Designing a minibinder against methylated-DNA--protein-cysteine methyltransferase

The target was a bacterial methylated-DNA--protein-cysteine methyltransferase, with this sequence: MPEATFIYKQSYPIRTQMPNNYIKEIIKQLDEYFAGSRQHFNLTLAYHGTPFQQAVWKALQEIPYGSTCSYSDIARRIGKAAACRAVGQAIHRNPIALIIPCHRVIAKNGQLVGFSGGLRIKQWLLDFEKQTVIRQTAAGR

The starting binder had this sequence: MEYEEDFRRMIELGERLEARLEAFERSRSPEDKEKVKDALSDLYRFKRELEREGEEFFRRQRRSPREEVIYMVLLQVMDLMAELFLRQFRQLQ

This is the structural model for those sequences.
């Protein structure tokens, strides 16, 4: 199924998906996420960042709903295993929380380190996703 | 939801900015250029209003975690929208 996309081009802009439709689609998907019926955001986003930042943000989008990864896991996944600190900095610069699921990255020891909405909200999001998965498994019985 | 009006306002501001960018793209007139600038200013002013409200609600601890996340995403979407429209505007000049 085609998803709403907003693709910025360096040539004269193509307006096949206007910014307003993009906003409406984000709002729709947020409503679905908090209702528990959406686990994956189906958006093609154009945002600026260094090649390293963009690689990190793409890797974040691959973390499954209800799961977590460490900072070193992300570093390895992008082929730069020695760059954990730089990965953390790129995660801090995440242009759009939740949709790029930076809340799913935690320290190896399980500690929460940072999140733009604060650690209380990060923990809440992790618990919410976990409870949704539990509920869906129970409903399947 | 308490934020339903804020989303509606965001959509309206985006529609206005989009329409004014299209008009400026066609006319390239100084009048249409100023209308784009006014729409961008309105969007920025609205963003500032939401930031002030968010700080007040946070200080009073009157938002659910769900609402805090939605508000955070709303502000970030406004940043992305402003960046994309501003880039398009610069390219027309």
């Amino acid at each position: 199924m085609p998803e709403a996309t907003f693709i910025y081009k360096q040539s004269y802009p193509i307006r096949t998906q206007m910014p307003n439709n993009y906003i409406k689609e984000i709002i729709k998907q947020l409503d679905e996420y908090f209702a528990g019926s959406r686990q994956h955001f189906n958006l093609t986003l154009a945002y600026h960042g260094t090649p390293f930042q963009q690689a990190v943000w793409k890797a974040l989008q691959e973390i499954p709903y209800g799961s977590t990864c460490s900072y070193s896991d992300i570093a390895r996944r992008i082929g730069k295993a020695a760059a954990c600190r730089a990965v953390g900095q790129a995660i801090h610069r995440n242009p759009i929380a939740l949709i790029i699921p930076c809340h799913r990255v935690i320290a190896k020891n399980g500690q929460l380190v940072g999140f733009s909405g604060g650690l209380r909200i990060k923990q809440w999001l992790l618990d919410f996703e976990k409870q949704t998965v539990i509920r869906q498994t129970a409903a399947g019985r | 939801m308490e934020y339903e009006e804020d989303f509606r306002r965001m959509i309206e501001l985006g529609e206005r900015l989009e329409a004014r960018l299209e008009a400026f793209e066609r006319s390239r007139s100084p009048e249409d250029k100023e209308k784009v600038k006014d729409a961008l200013s309105d969007l920025y002013r609205f963003k500032r209003e939401l930031e002030r409200e968010g700080e007040e609600f946070f200080r009073r601890q009157r938002r659910s975690p769900r609402e805090e996340v939605i508000y955070m995403v709303l502000l970030q979407v406004m940043d992305l929208m402003a960046e994309l429209f501003l880039r398009q505007f610069r390219q027309l000049q």

All structures and changes in binding described here were computed, not measured.

When E15R and E18Q were put into the binder's first helix, predicted affinity for the target held. Arginine kept the hydrogen bond that glutamate had made to target N20, despite the reversed charge. Q18 traded contact with target M18 for a hydrogen bond to the backbone of target T16. The trade apparently came out even, and the starting design remained the current lead.

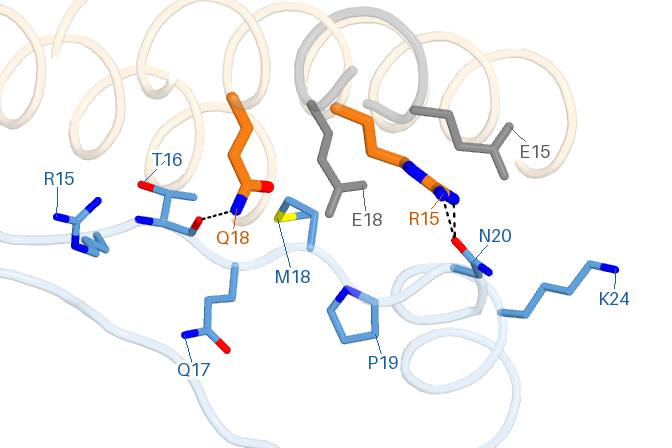
E18Q and E15R near target T16, M18 and N20, with old side chains in gray, new ones in orange and target residues in blue. These views use one predicted model apiece and draw its polar contacts as dashes; a bond that most other predictions lack is treated as absent in the text.

Predicted binding for the E15Q and R66Q design seemed level with the current lead. Q15 only grazed target N20, giving up the hydrogen bond, while Q66 in the third helix lay against target F34 as arginine had. Neither that bond nor the charge at 66 appeared essential, and the pair was not kept.

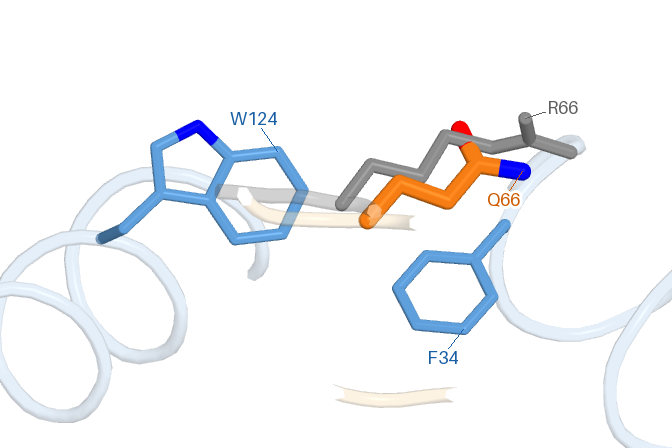
R66Q beside target F34 and W124.

The thing to know about E22N and Q91N is that they left the modelled interaction essentially unchanged. Binder position 22 had no stable contact before or after. Q91 had only brushed target S11 and P13, and the shorter asparagine still brushed P13. With so little contact there was probably little to gain or lose, and the lead stayed.

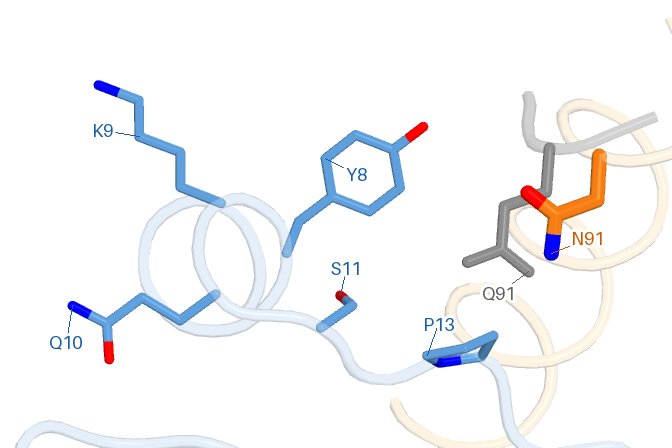
Q91N near target S11 and P13.

With R28S and L80M in the binder, predicted affinity stayed about the same. Position 28, in a binder loop, did not engage the target with either side chain. In the third helix, M80 kept leucine's contact with target I96 and also reached target L45, while binder E15 lost its bond to target N20. A flexible hydrophobic residue seemed acceptable at 80, but the design was not adopted.

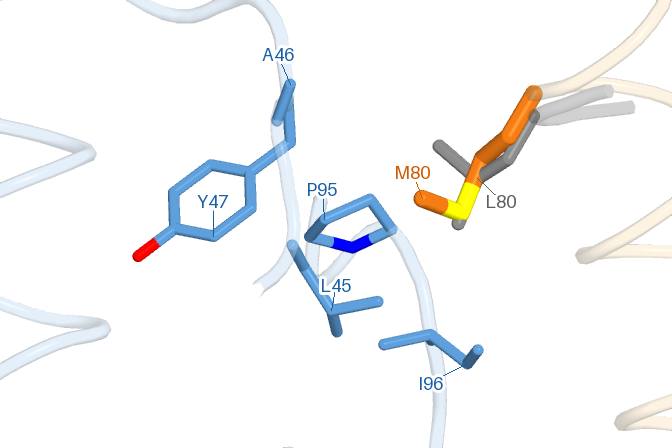
L80M among target L45, Y47 and I96.

Computed binding for the E15S and Q76V design fell below the current lead. S15 still hydrogen-bonded to target N20. V76, in the third helix, still touched target I96, but its hydrocarbon side chain could not replace glutamine's hydrogen bond to the backbone of target A97. The binder shifted, losing the salt bridge from its E25 to target R15 and the bond from its R87 to target H48. The missing backbone bond was a plausible cause, though it was not tested alone.

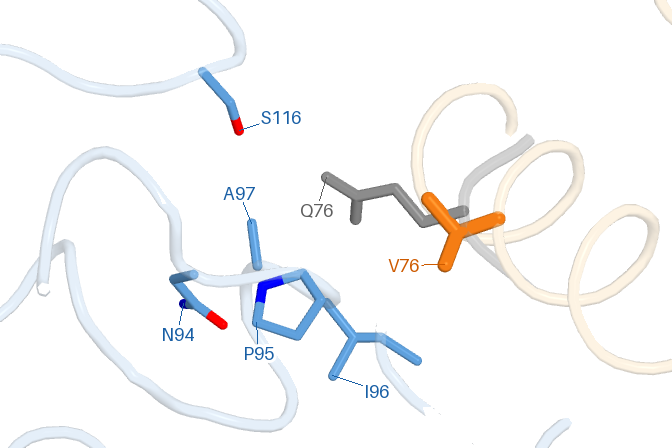
Q76V beside target I96 and A97.

E25Y and P65I together made little difference to the predicted interaction. Tyrosine gave up the salt bridge to target R15 and found no other partner. At the start of the third helix, I65 covered target I121 and W124 just as proline had. This suggested that the E25 bridge was dispensable and that either nonpolar residue suited position 65. The lead was unchanged.

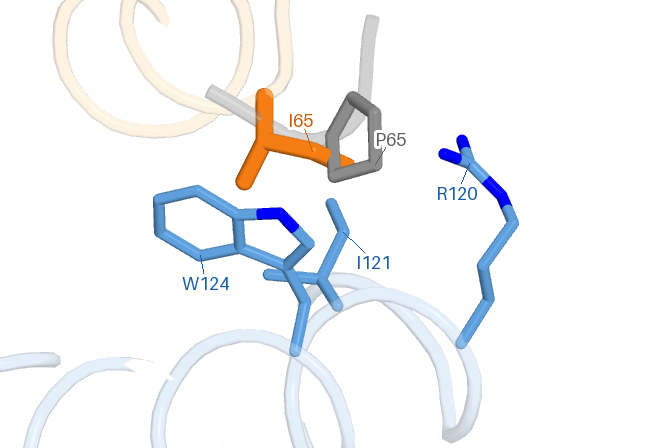
P65I against target I121 and W124.

When E15R and L84N went into the binder, predicted affinity rose. L84 had made no lasting contact, whereas asparagine hydrogen-bonded to target H48 and the backbone of target A46, a good use for an amide that can both donate and accept. R15 kept the bond to target N20, lay along target M18 and bonded to its backbone. Since E15R had brought no gain alongside E18Q, N84 was the likelier contributor, although R15 also made new contacts here. Both were carried forward in the new lead.

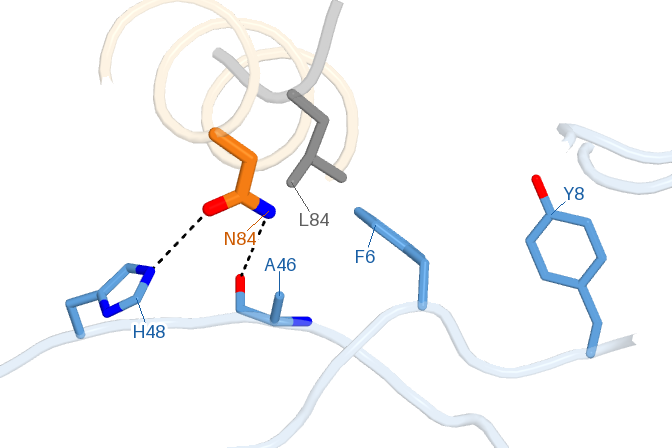
L84N near target A46 and H48.

Predicted binding for the R15Y and E22D design was on a par with this lead. Tyrosine lost arginine's hydrogen bonds to target M18 and N20, barely reaching the latter. D22, however, formed a salt bridge with target R15, which E22 had only skimmed. The gain may have offset the loss, or both may have mattered little. Neither replacement was kept.

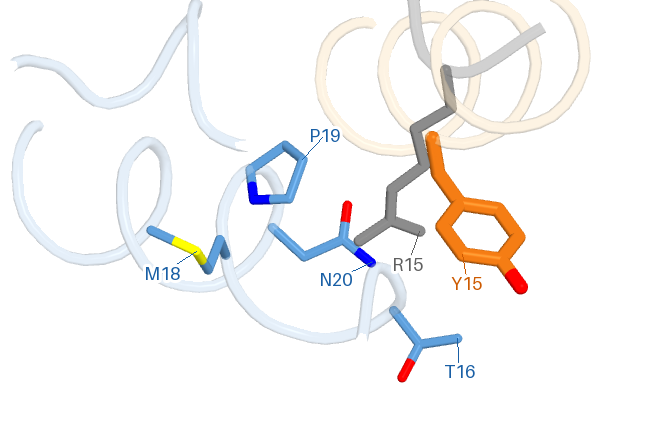
R15Y near target M18 and N20.

R66K and Q76R weakened the modelled interaction. K66 stayed against target F34 but lacked the salt bridge that arginine made to target D31 in the lead. The longer R76 remained on target I96 but bonded to the backbone of target P95 instead of A97. The binder moved, and its N84 and R87 lost bonds to target A46 and H48, respectively. As glutamine had been tolerated at 66, I suspected position 76, where a bond to a different backbone site seemed a poor substitute.

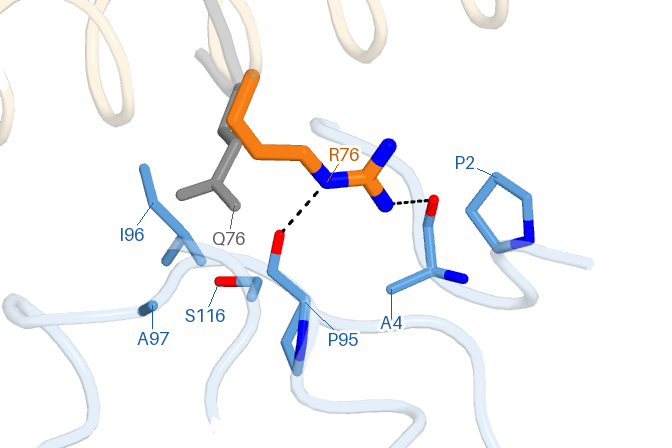
Q76R beside target P95, I96 and A97.

Putting F7Y and I70L into the binder lowered predicted affinity. Y7, in the first helix, kept contact with target I23 and added I27, while L70 met target L30 and F34 as isoleucine had. Elsewhere, binder E4 and L74 came away from target I27, and binder R15 lost its bond to the target M18 backbone. Small changes in fit may have spread to neighbors, but the contacts at the replaced positions did not explain the decline.

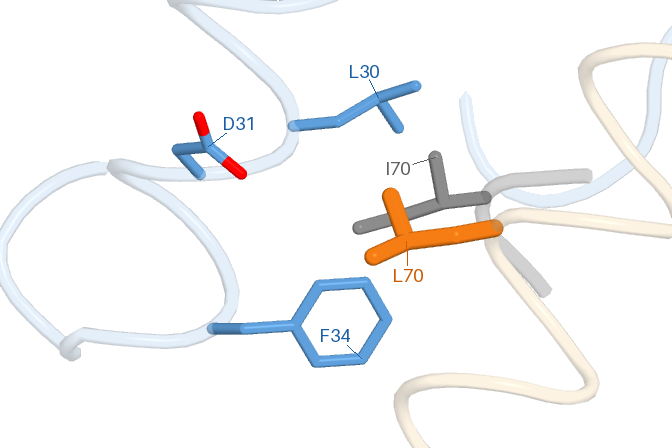
I70L against target L30 and F34.

Computed binding for the E25Q and V73A design was far weaker than for the current lead. E25 had hardly engaged target R15 in the lead, so glutamine had little to lose. V73, in the third helix, had rested on target L30 and I96, which alanine could scarcely reach. Nearby, binder I70, L74 and V77 lost contacts with target L30, I27 and I26, respectively. With tyrosine already tolerated at 25, the likely explanation was an underfilled hydrophobic site at 73.

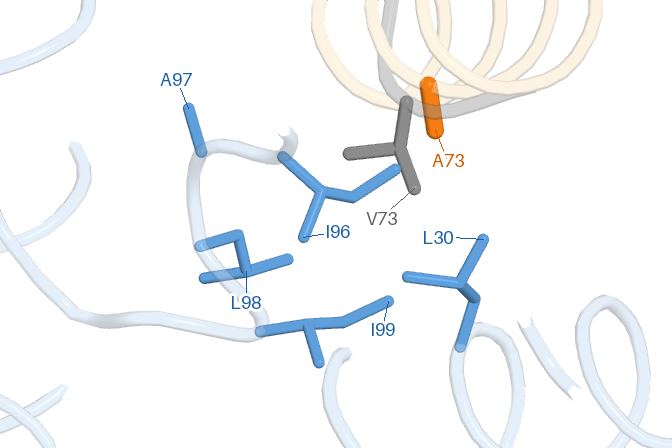
V73A among target L30, I96 and L98.

The P65F and V73L pair reduced the predicted strength of the interaction. F65 retained target I121 and W124 and extended to R120. L73 met target L98 in place of L30 and I96, and the binder shifted, taking its I70 off target L30. Taken with the alanine result, this suggested that position 73 needed valine's size and shape, though the bulky ring at 65 could also have contributed.

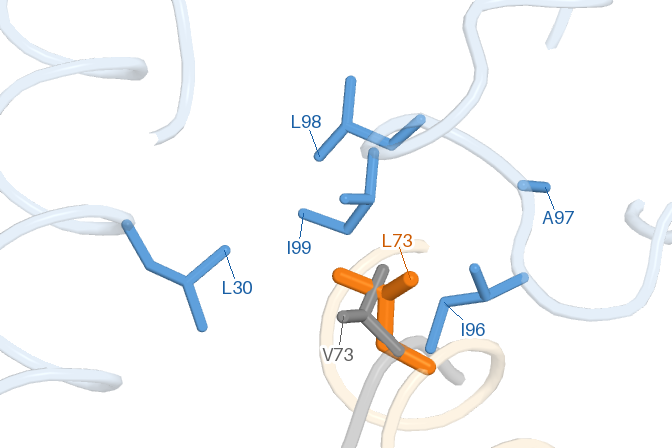
V73L among target L30, I96 and L98.

When E18L and V77I were introduced, predicted affinity fell. Position 18 made only glancing contacts either way. I77, a helical turn beyond V73, kept target I26 and added I96, but the binder was displaced and both its I70 and V73 left target L30. The extra carbon may have been too much for a closely fitted surface, so that a new contact came at the expense of existing ones. The lead stayed as it was.

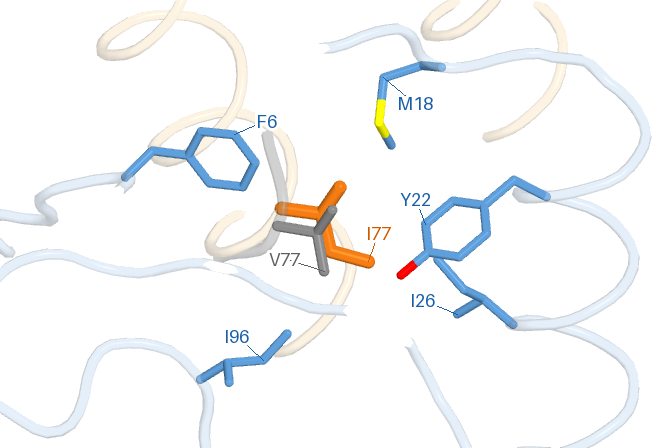
V77I near target I26 and I96.

Predicted binding for the P65I and L80P design was much lower than for the current lead. I65 again covered target I121 and W124, but P80 lost leucine's contacts with target Y47 and I96. The binder shifted, and the bonds from its N84 to target A46 and its R87 to target H48 disappeared. Because P65I had been tolerated earlier, proline was the probable cause. It lacks the backbone NH that a helix needs and can distort one from within.

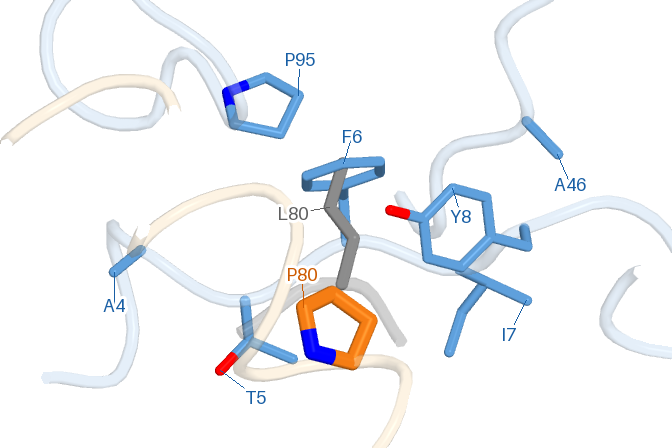
L80P near target F6, A46 and P95.

R8S and M81Y strengthened the modelled interaction. R8, in the first helix, had sat close to the similarly charged target K24, and serine removed that pairing while just touching target I23. In the third helix, Y81 kept methionine's contact with target M18 and extended to T16. Binder V77 and M78 also gained contacts with target L45 and M18, respectively. Less repulsion, the broad aromatic face or both could have helped, and the pair entered the new lead.

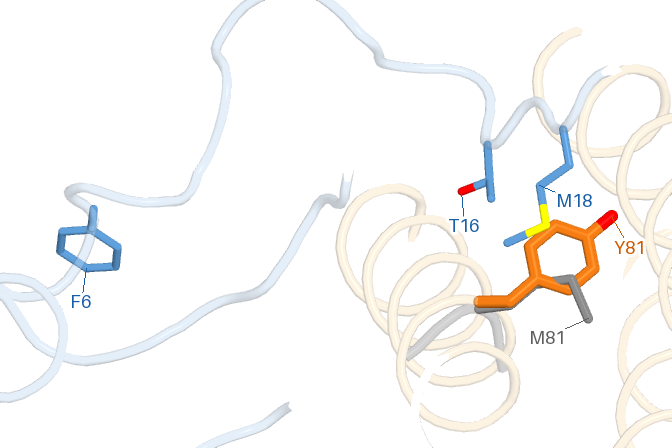
M81Y beside target T16 and M18.

With L74E and Q76T in the binder, predicted affinity dropped sharply. L74, in the third helix, had covered target I26 and I27, whereas charged glutamate, a poor partner for isoleucines, made no stable contact. T76 touched target I96 but, probably being too short, missed the A97 backbone. The binder shifted, as it had with valine and arginine at 76. Either loss could have been costly, and their shares could not be separated.

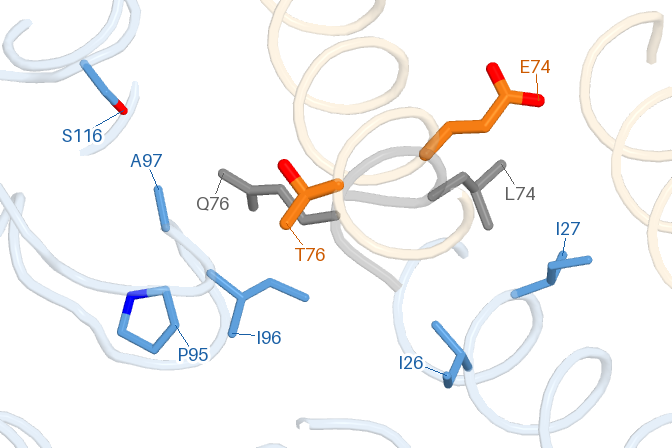
Q76T and L74E near target I26, I27, I96 and A97.

Computed binding for the L80V and Q88E design came out above the current lead. The smaller V80 kept target Y47 and gained L45. Farther along the third helix, Q88 had hydrogen-bonded to target T16, while glutamate lay against target R15 and formed a salt bridge with it. Binder R66 also regained a bridge to target D31 that the lead had lost. M80 had reached L45 without benefit, which hinted at the new charge pairing or valine's compact fit, but neither was isolated. Both replacements were carried forward.

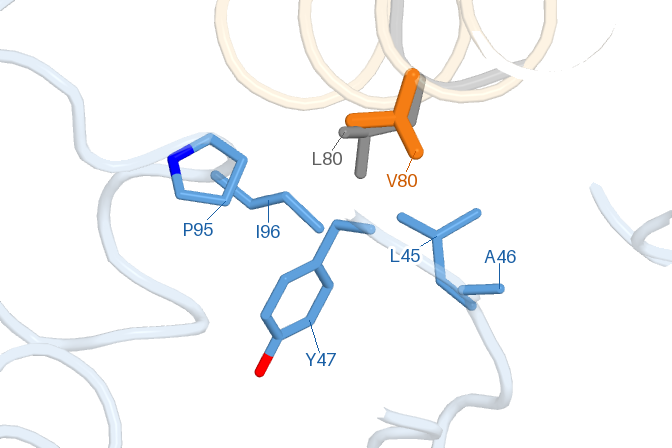
L80V among target L45, Y47 and I96.

The L21W and E68K pair greatly weakened the predicted interaction. W21, in the first helix, leaned on target R15, which leucine had only grazed. Early in the third helix, K68 touched target I121 but lost glutamate's salt bridge to target R120, putting a positive charge near another. Binder V77 and V80 also moved from target L45 to I96. The charge reversal was the more obvious liability, though tryptophan's bulk could not be excluded.

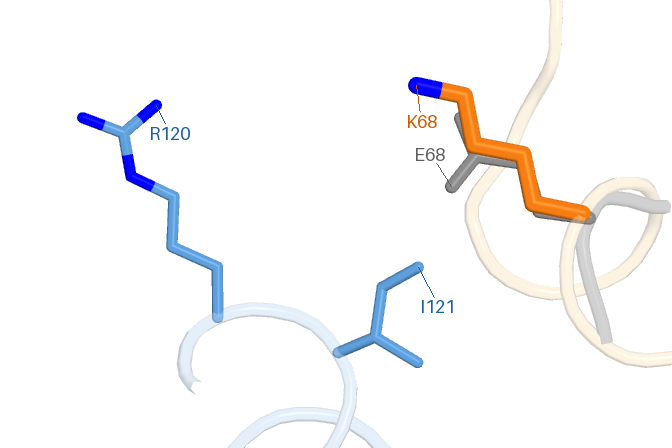
E68K near target R120 and I121.

When R66P and F85L were put into the binder, predicted affinity held. P66 gave up the bridge to target D31 but kept target F34 and added W124. L85 reached target T16, where phenylalanine had no persistent contact. Proline was probably tolerated here, unlike at 80, because a helix's first turn does not need its backbone NH groups for helical hydrogen bonds. The lead was retained.

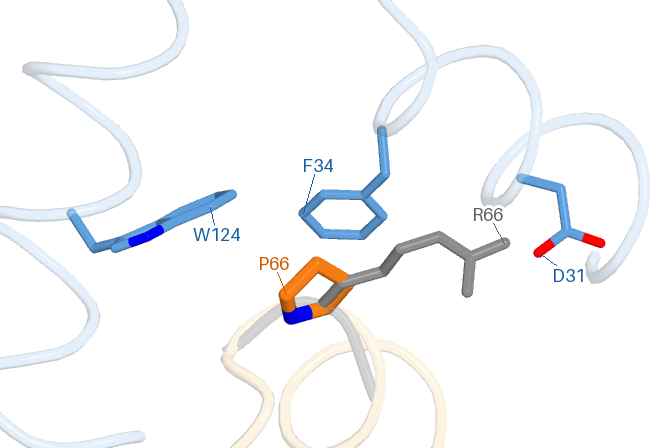
R66P beside target D31, F34 and W124.

The best design overall carried R8S, E15R, L80V, M81Y, L84N and Q88E. It was predicted to bind far better than the starting design, with a confidently modelled interface.

Its sequence was: MEYEEDFSRMIELGRRLEARLEAFERSRSPEDKEKVKDALSDLYRFKRELEREGEEFFRRQRRSPREEVIYMVLLQVMDVYAENFLREFRQLQ

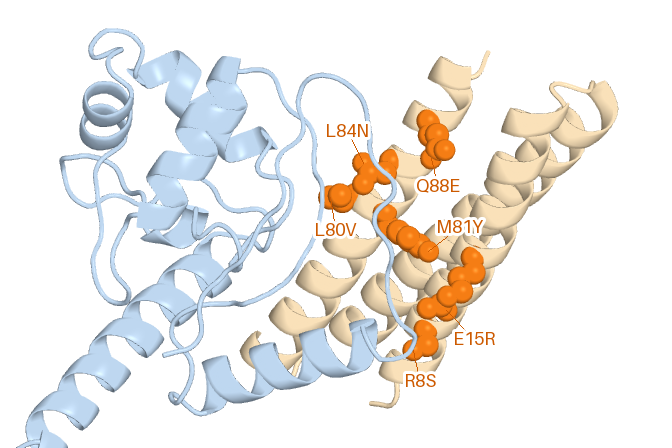
The final complex, with the target in pale blue, the binder in pale orange and side chains that differ from the start as orange spheres.

Taken together, the predictions favored a closely fitted hydrophobic face on the binder's third helix. V69 and I70 covered target F34, V73 met target L30, L98 and I99, and L74 and V77 met target I26. From the first helix, Y3, F7 and I11 added contacts around target I23 and I27. Valine looked best at 73 and 77, and a nonpolar residue at 80, with valine in the best design.

Around that face, the predictions favored well-placed polar groups: glutamine at 76 for the target A97 backbone, asparagine at 84 for target A46 and H48, and glutamates at 68 and 88 for target R120 and R15. Tyrosine at 81 against target M18 and serine at 8 arrived together in an improved design, while positions 15, 25, 65 and 66 accepted some variety. Since replacements came in pairs, these assignments remain inferences. The predictions argued against replacing Q76, resizing V73, enlarging V77, putting a charge at 74, placing a positive residue opposite target R120, or introducing proline within the body of the third helix.